# A minibinder on the surface of a GNAT acetyltransferase

The surface covered by the binder was a patchwork of short helices, strand residues and loops, mixing nonpolar side chains with exposed backbone and a few charges. It belonged to a GNAT family acetyltransferase from Actinomycetes, and the binder was a helical protein of 87 residues. All structures and binding effects described here were predicted by computation, and none was measured in a laboratory.

Target sequence: MNDDSPFEFSTDPTRIDGARVHELIAHTYWAKDRPRGVMDAAIAGSRPYGVYRRDTGEQVAFARVVTDGVTFAWLADVVVDPGLRGQGVGKLLIAGVVADIEPLGLRRTLLATADAHGLYEQFGWVPVTERYKWMERPGRGASTPVGAPASAPGGAT

Starting binder: MSRREYAARLWRELEEEAEGLSPRERWRASMAFWRALRRFLSSGESPEALLRRVEEELRRVGLEGLVKRDRAIASALVSEFLRRRRR

This is the structural model for those sequences.
């Protein structure tokens, strides 16, 4: 493990900065209009993760995992500060998430991504091969084009 | 010591006490702490309330043993927090 990075992954939930996380997701196509209260509730219902600057403690990336801890997980709202793309922050985040959930022995961990397949493939994600087995029930309220995306592509480069 | 700094120290103590647990038990303890923390941070309550909320959540998942050891440690921290406010 290389400790020279200016960034640090942490599972410490006391470091999650809800206001900063809301600011980060405002740059994503799937959550740009998500109210702060909705985001707070989503974080509360999940296991949150962050990447932080070592020198200031500022949160620069976020992810959340929804799981029962025993059968499967859904990785969602993966986001990196757009000003820090290309600096390995996304890889650091996903490596940390995988390390945290791997000991649970889950059957599968799912995500959806529009443009970050290469990142997730580095950590063992593969496209779902039997797509006809997966179904969604689209939401009945807000006008989302397809059911709410579970996971971000992201500035994860 | 701020409320978030107190919570961070309590988290570290809980994390250390949980090192001998199975991965699933560690996950349950972590989530119990997170559920207590989110309510605490939204409430303005004293540090003593965080400890009580953590005790409650841990009991619900069968890990109350961690609570008793954390209470002793957190009681010392709460006492220090209250002493500093009187100065």
């Amino acid at each position: 493990m290389n400790d020279d990075s200016p960034f640090e992954f942490s599972t410490d939930p006391t470091r999650i900065d809800g206001a900063r996380v809301h600011e980060l997701i405002a740059h994503t196509y799937w959550a740009k209009d998500r109210p702060r209260g909705v985001m707070d509730a989503a974080i509360a219902g999940s296991r949150p993760y962050g990447v932080y600057r070592r020198d200031t403690g500022e949160q620069v990336a976020f992810a959340r995992v929804v799981t029962d801890g025993v059968t499967f997980a859904w990785l969602a709202d993966v986001v990196v500060d757009p000003g820090l793309r290309g600096q390995g922050v996304g890889k650091l985040l996903i490596a940390g998430v995988v390390a945290d959930i791997e000991p649970l022995g889950l059957r599968r961990t799912l995500l959806a991504t529009a443009d970050a397949h290469g990142l997730y493939e580095q950590f063992g994600w593969v496209p779902v091969t039997e797509r006809y087995k997966w179904m969604e029930r689209p939401g009945r309220g807000a006008s989302t084009p397809v059911g709410a995306p579970a996971s971000a592509p992201g500035g994860a480069t | 010591m701020s409320r978030r700094e107190y919570a961070a120290r309590l988290w570290r103590e809980l994390e250390e006490e949980a090192e001998g647990l199975s991965p699933r038990e560690r996950w349950r303890a972590s989530m119990a702490f997170w559920r207590a923390l989110r309510r605490f941070l939204s409430s303005g309550e004293s540090p003593e309330a965080l400890l009580r909320r953590v005790e409650e959540e841990l009991r619900r998942v069968g890990l109350e043993g961690l609570v008793k050891r954390d209470r002793a440690i957190a009681s010392a921290l709460v006492s220090e927090f209250l002493r500093r406010r009187r100065r």

The binder's first helix lay beside target D12, P13 and T14. Its second helix reached from target P103 and L104, past R47, to I43 and A44. Each design was made by swapping binder residues in the running best, initially the starting sequence.

## The margins of the interface

The first design combined A to T at position 8, R to M at 24, M to V at 31 and R to K at 38, which our model estimated to diminish binding. Binder R24 had rested on target V70 and hydrogen-bonded to the L104 backbone, while M31 had lain against target R47, R38 against A44, and A8 just within reach of T14. The variant could not be placed reliably, and no single swap could be blamed.

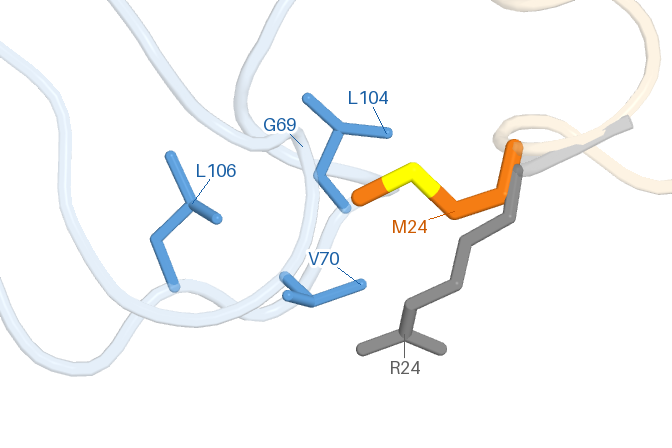
R to M at position 24, overlaid on the earlier pose near target G69, V70 and L104, with the old side chain gray, the new one orange and target residues blue. These views use one predicted model apiece and draw its polar contacts as dashes; the text counts only contacts that most of the models share.

With R to K at position 4 and V to A at 78, the binder was expected to hold the target about as avidly as the running best. Binder R4 had hydrogen-bonded to the target T14 backbone, whereas lysine only brushed T14 and I16. Position 78 lay outside the interface. Binder S30 also lost its bond to target R47, W34 its contact with I43, and L37 its contact with P13, all at little apparent cost.

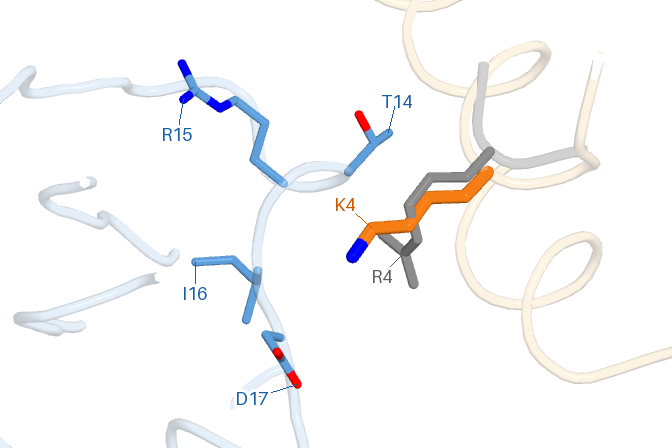
R to K at position 4, beside target T14, R15 and I16.

Engineered into the running best, W to D at position 11 and R to F at 24 loosened predicted binding. No dependable pose emerged. Binder W11 had covered target D12 and P13, so aspartate plausibly removed a broad surface while setting like charges together. Phenylalanine also lacked R24's hydrogen-bonding group, and either swap could have been responsible.

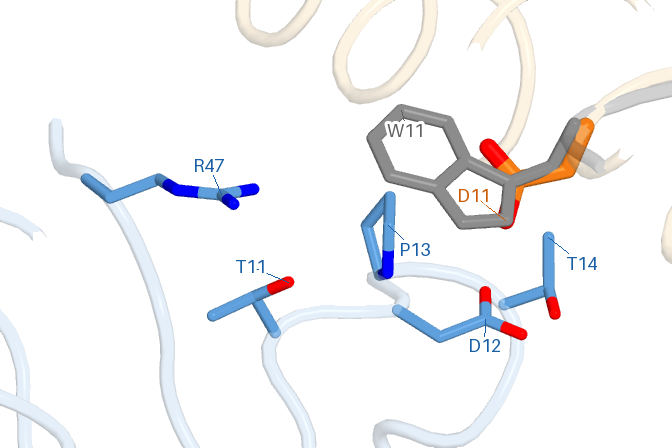
W to D at position 11, overlaid on the earlier pose near target D12, P13 and T14.

Introducing L to F at position 10, E to R at 16, L to F at 50 and D to S at 70 brought no clear shift in computed binding. None of these positions touched the target consistently before or after, which probably explained the tolerance.

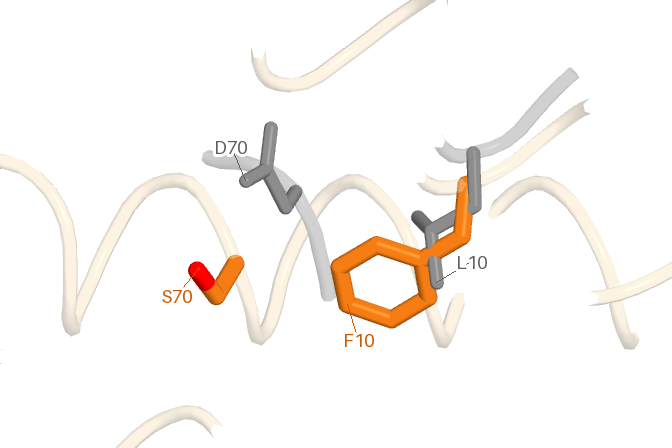
L to F at position 10 and D to S at 70, with no target residue close enough to draw.

## The second helix across target R47

The variant with M to Q at position 31 and L to A at 37 was predicted to be a worse binder than the running best. Its placement was uncertain. Glutamine put a polar amide where methionine had met target R47, and alanine shortened a side chain that had reached target P13 and T14.

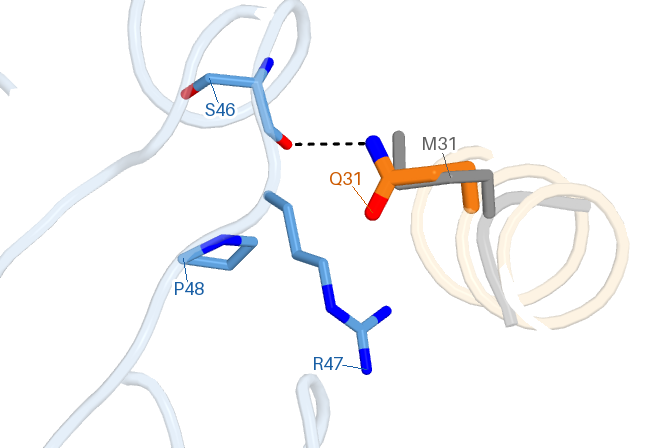
M to Q at position 31, beside target S46, R47 and P48.

Introducing M to V at position 31 alone lowered modelled binding. No trustworthy pose was found. Methionine is long and flexible, well suited to lying along an arginine, and the short, branched valine probably could not cover target R47 in the same way.

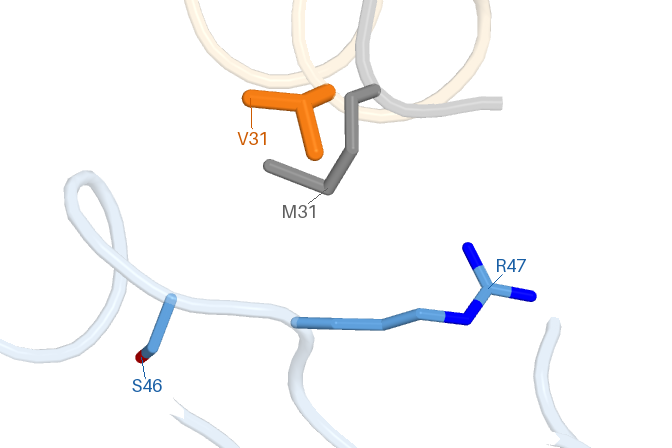
M to V at position 31, beside target S46 and R47.

Our model estimated that W to G at position 27 diminished binding. The tryptophan had bridged target R47, T67 and L104, and without it the complex had no well-defined arrangement. Glycine removed that entire surface and may also have weakened the helix.

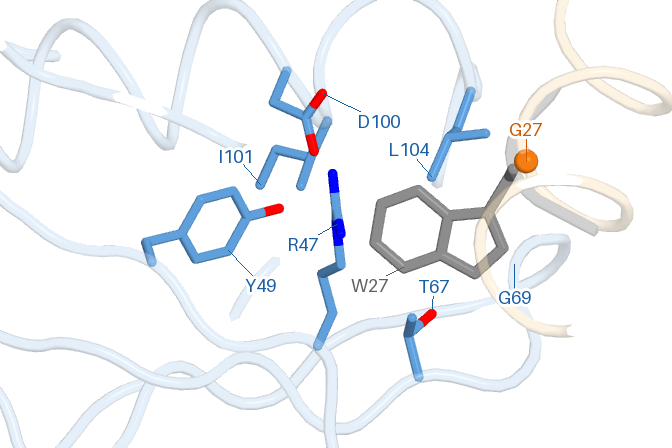
W to G at position 27, overlaid on the earlier pose among target R47, T67, D100 and L104.

With L to F at position 37, the binder was expected to bind less avidly than the running best. Leucine had rested on target P13 and T14. The larger, rigid ring may have crowded that spot, although the pose was too uncertain to show it.

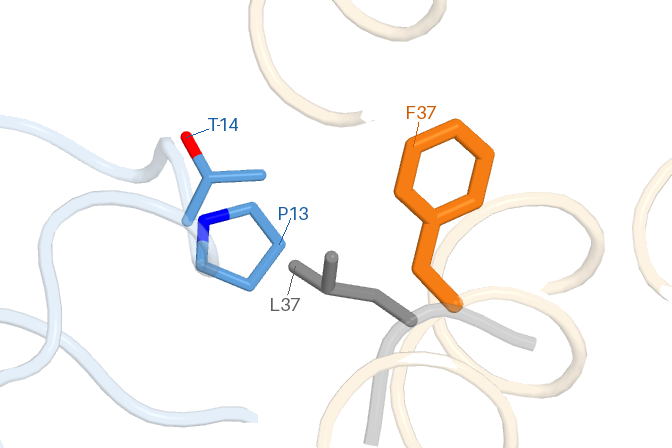
L to F at position 37, beside target P13 and T14.

Together, P to V at position 23 and W to V at 27 loosened predicted binding. Binder P23 had met target P103, and W27 had reached neighbouring L104. The variant's position was unresolved, but the result fitted the idea that position 27 needed more bulk than glycine or valine offered.

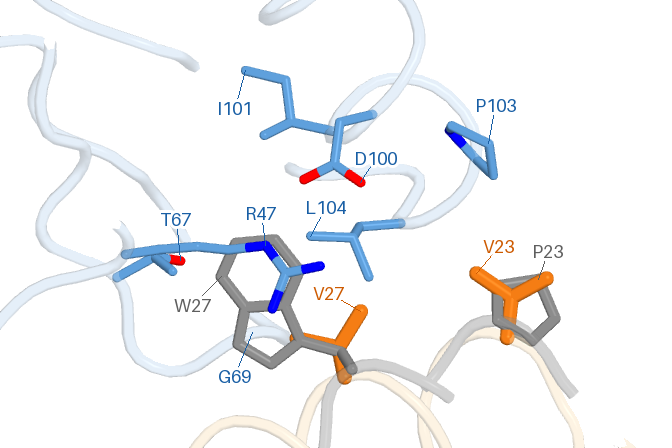
W to V at position 27 and P to V at 23, near target R47, P103 and L104.

## The first helix and target T14

Introducing R to F at position 4, A to P at 8, W to F at 11 and S to T at 30 produced a decline in computed binding. The model settled on no convincing pose. Phenylalanine could not reproduce R4's bond to target T14 and offered less surface than W11, proline tends to break helices, and threonine added a branch beside target R47. These effects could not be separated.

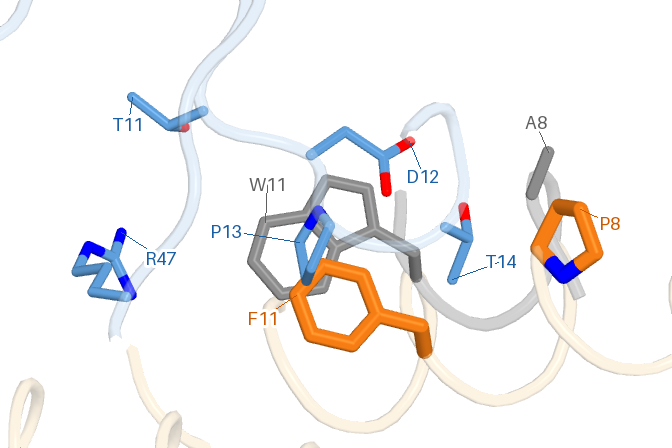
W to F at position 11 and A to P at 8, near target D12, P13 and T14.

The variant with R to E at position 4, A to G at 7, P to W at 23 and M to R at 31 was modelled as a worse binder. It too lacked a reliable placement. Possible causes included a reversed charge and a helix-loosening glycine near target T14, extra bulk at P103, and a positive charge facing R47.

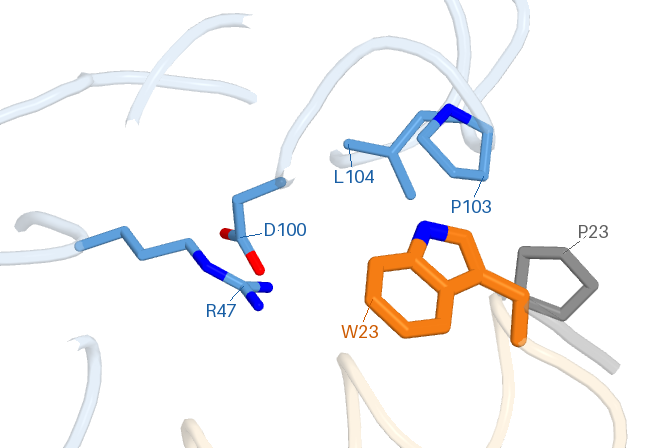
P to W at position 23, near target D100, P103 and L104.

Introducing R to Y at position 4 alone lowered predicted binding. The docking became uncertain. Backbone carbonyls welcome flexible, positively charged hydrogen-bond donors, and a stiff tyrosine was probably a poor substitute for arginine at target T14.

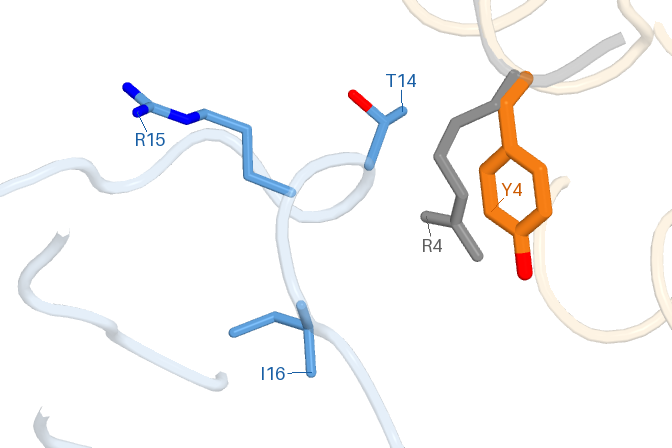
R to Y at position 4, beside target T14, R15 and I16.

Our model estimated that A to V at position 8 with M to Y at 31 diminished binding. Valine added bulk where alanine had grazed target T14, and tyrosine replaced the pliable chain against R47. Without a credible pose, neither could be singled out.

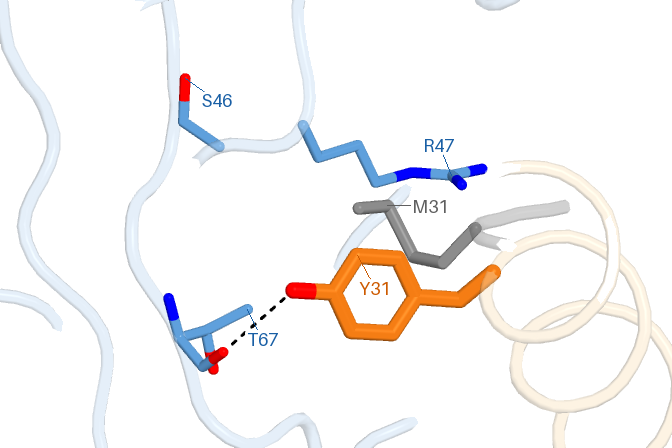
M to Y at position 31, beside target S46, R47 and T67.

## The G69 loop and the A44 edge

With R to K at position 24, R to H at 28, S to Q at 30 and S to A at 43, the binder was expected to bind far more avidly, and it became the running best. Binder H28 lay against target G69 and hydrogen-bonded to its backbone, where R28 had made no lasting contact. Glycine has no side chain, which lets a flat ring approach closely. Binder Q30 kept the bond to target R47, and W27 gained both packing and a hydrogen bond with D100.

Meanwhile, binder K24 gave up arginine's contacts and only skimmed target P103 and L104, L37 left P13 and T14, and position 43 stayed clear of the target. The gain belonged to the four swaps as a group.

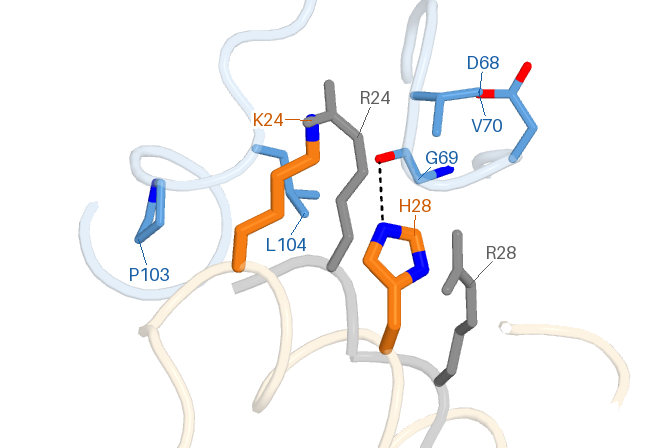
R to K at position 24 and R to H at 28, near target G69, V70 and L104.

Engineered into this new running best, R to A at position 38 tightened predicted binding and was carried forward. Arginine had touched target A44 and hydrogen-bonded to its backbone, while alanine kept only the packing. Binder W34 now contacted A44 and hydrogen-bonded to the I43 backbone, suggesting that the smaller neighbour let it settle more closely.

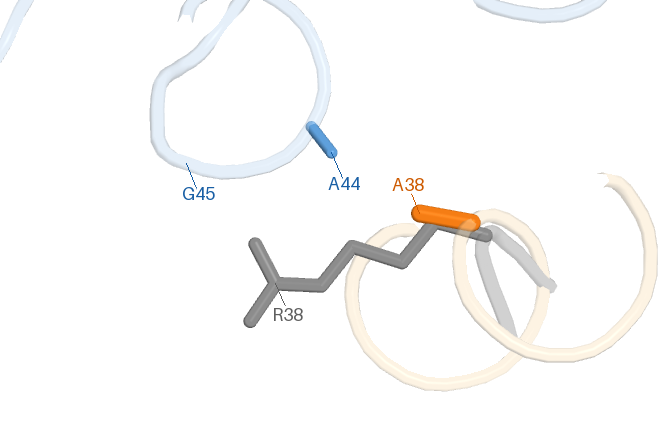
R to A at position 38, beside target A44 and G45.

## Target L104 and the T14–I16 backbone

Introducing A to I at position 8 and K to I at 24 caused a large decline in computed binding. Binder I8 still only grazed target T14, while I24 now rested on L104. Binder W11 gained a hydrogen bond to target D12, and W34 lost contact with I43. These modest changes did not explain so large a drop.

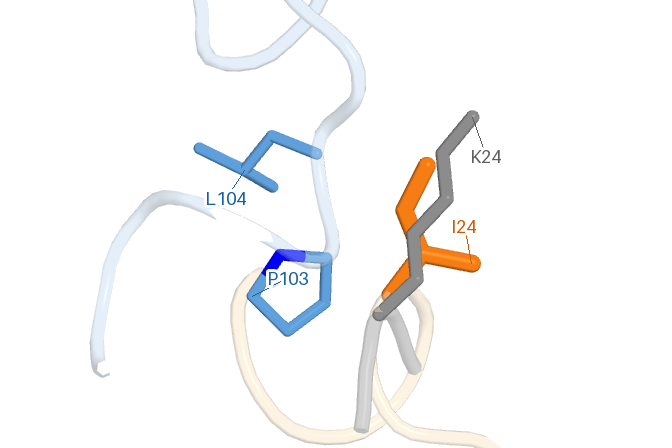
K to I at position 24, beside target P103 and L104.

The variant with R to L at position 4 and Q to D at 30 was predicted to be a worse binder than the running best. Binder D30 formed a salt bridge with target R47 in place of glutamine's hydrogen bond. However, leucine lost the bonds that R4 had been making to the target T14 and I16 backbone, and binder W34 slipped off A44. The salt bridge was evidently not enough to rescue the pair.

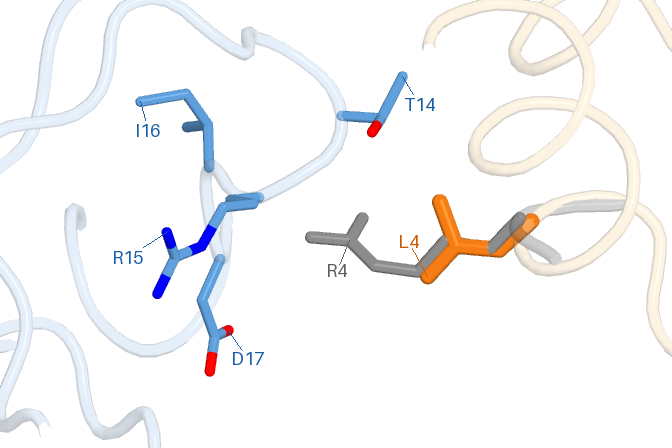
R to L at position 4, beside target T14, R15 and I16.

Introducing R to K at position 4 and L to T at 50 raised predicted binding, and both swaps were kept. This time lysine preserved the hydrogen bonds to the target T14 and I16 backbone, while position 50, in the third helix, remained away from the target. The contacts did not account for the gain, and lysine had earlier appeared in a neutral design, so neither swap could take sole credit.

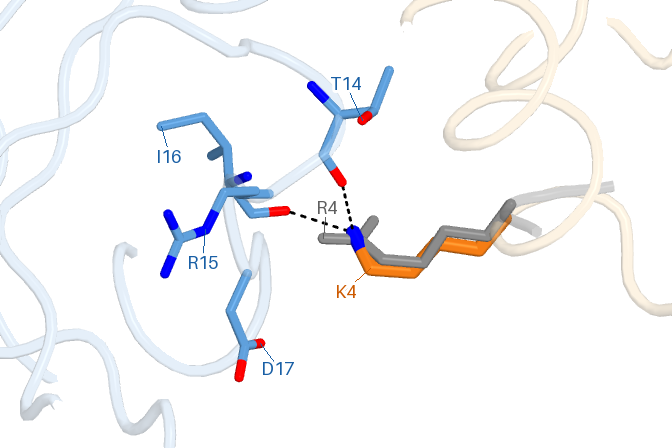
R to K at position 4, near target T14, I16 and D17.

## The interface as a whole

That last design was the best overall, with a confidently modelled interface and far better predicted binding than the start. It carried the new residues K4, K24, H28, Q30, A38, A43 and T50.

Final binder: MSRKEYAARLWRELEEEAEGLSPKERWHAQMAFWRALARFLSAGESPEATLRRVEEELRRVGLEGLVKRDRAIASALVSEFLRRRRR

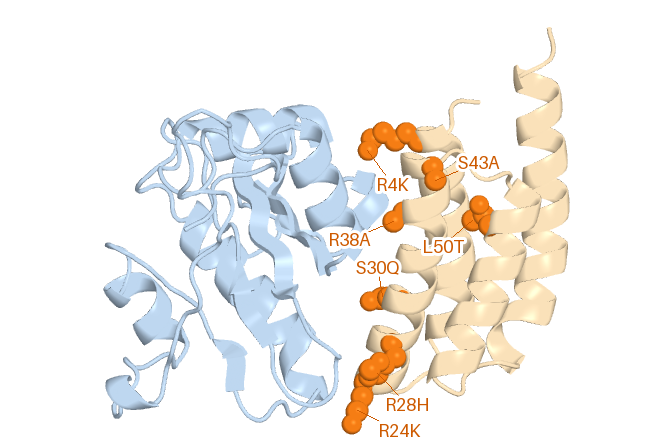
The final complex, with the target pale blue, the binder pale orange and side chains that differ from the start as orange spheres.

The predictions favored an interface built on the binder's second helix. A large aromatic at position 27 spanned target R47, T67, G69 and L104 and donated a hydrogen bond to D100. Binder W34, never swapped, covered target P13, I43, A44 and P48 and bonded to the I43 and S46 backbone. Target R47 was met by flexible methionine at 31 and polar glutamine at 30. Small alanine at 38 suited target A44, while binder P23 rested on target P103 and H28 on G69. On the first helix, the predictions favored tryptophan at 11 over target D12 to T14, and lysine or arginine at 4 for the T14 and I16 backbone.

Single swaps argued against tyrosine at 4, glycine at 27, valine at 31 and phenylalanine at 37. Residues larger than alanine at 8 and nonpolar residues at 24 appeared only in designs with weaker predicted binding, though always alongside other swaps, so those warnings were less certain.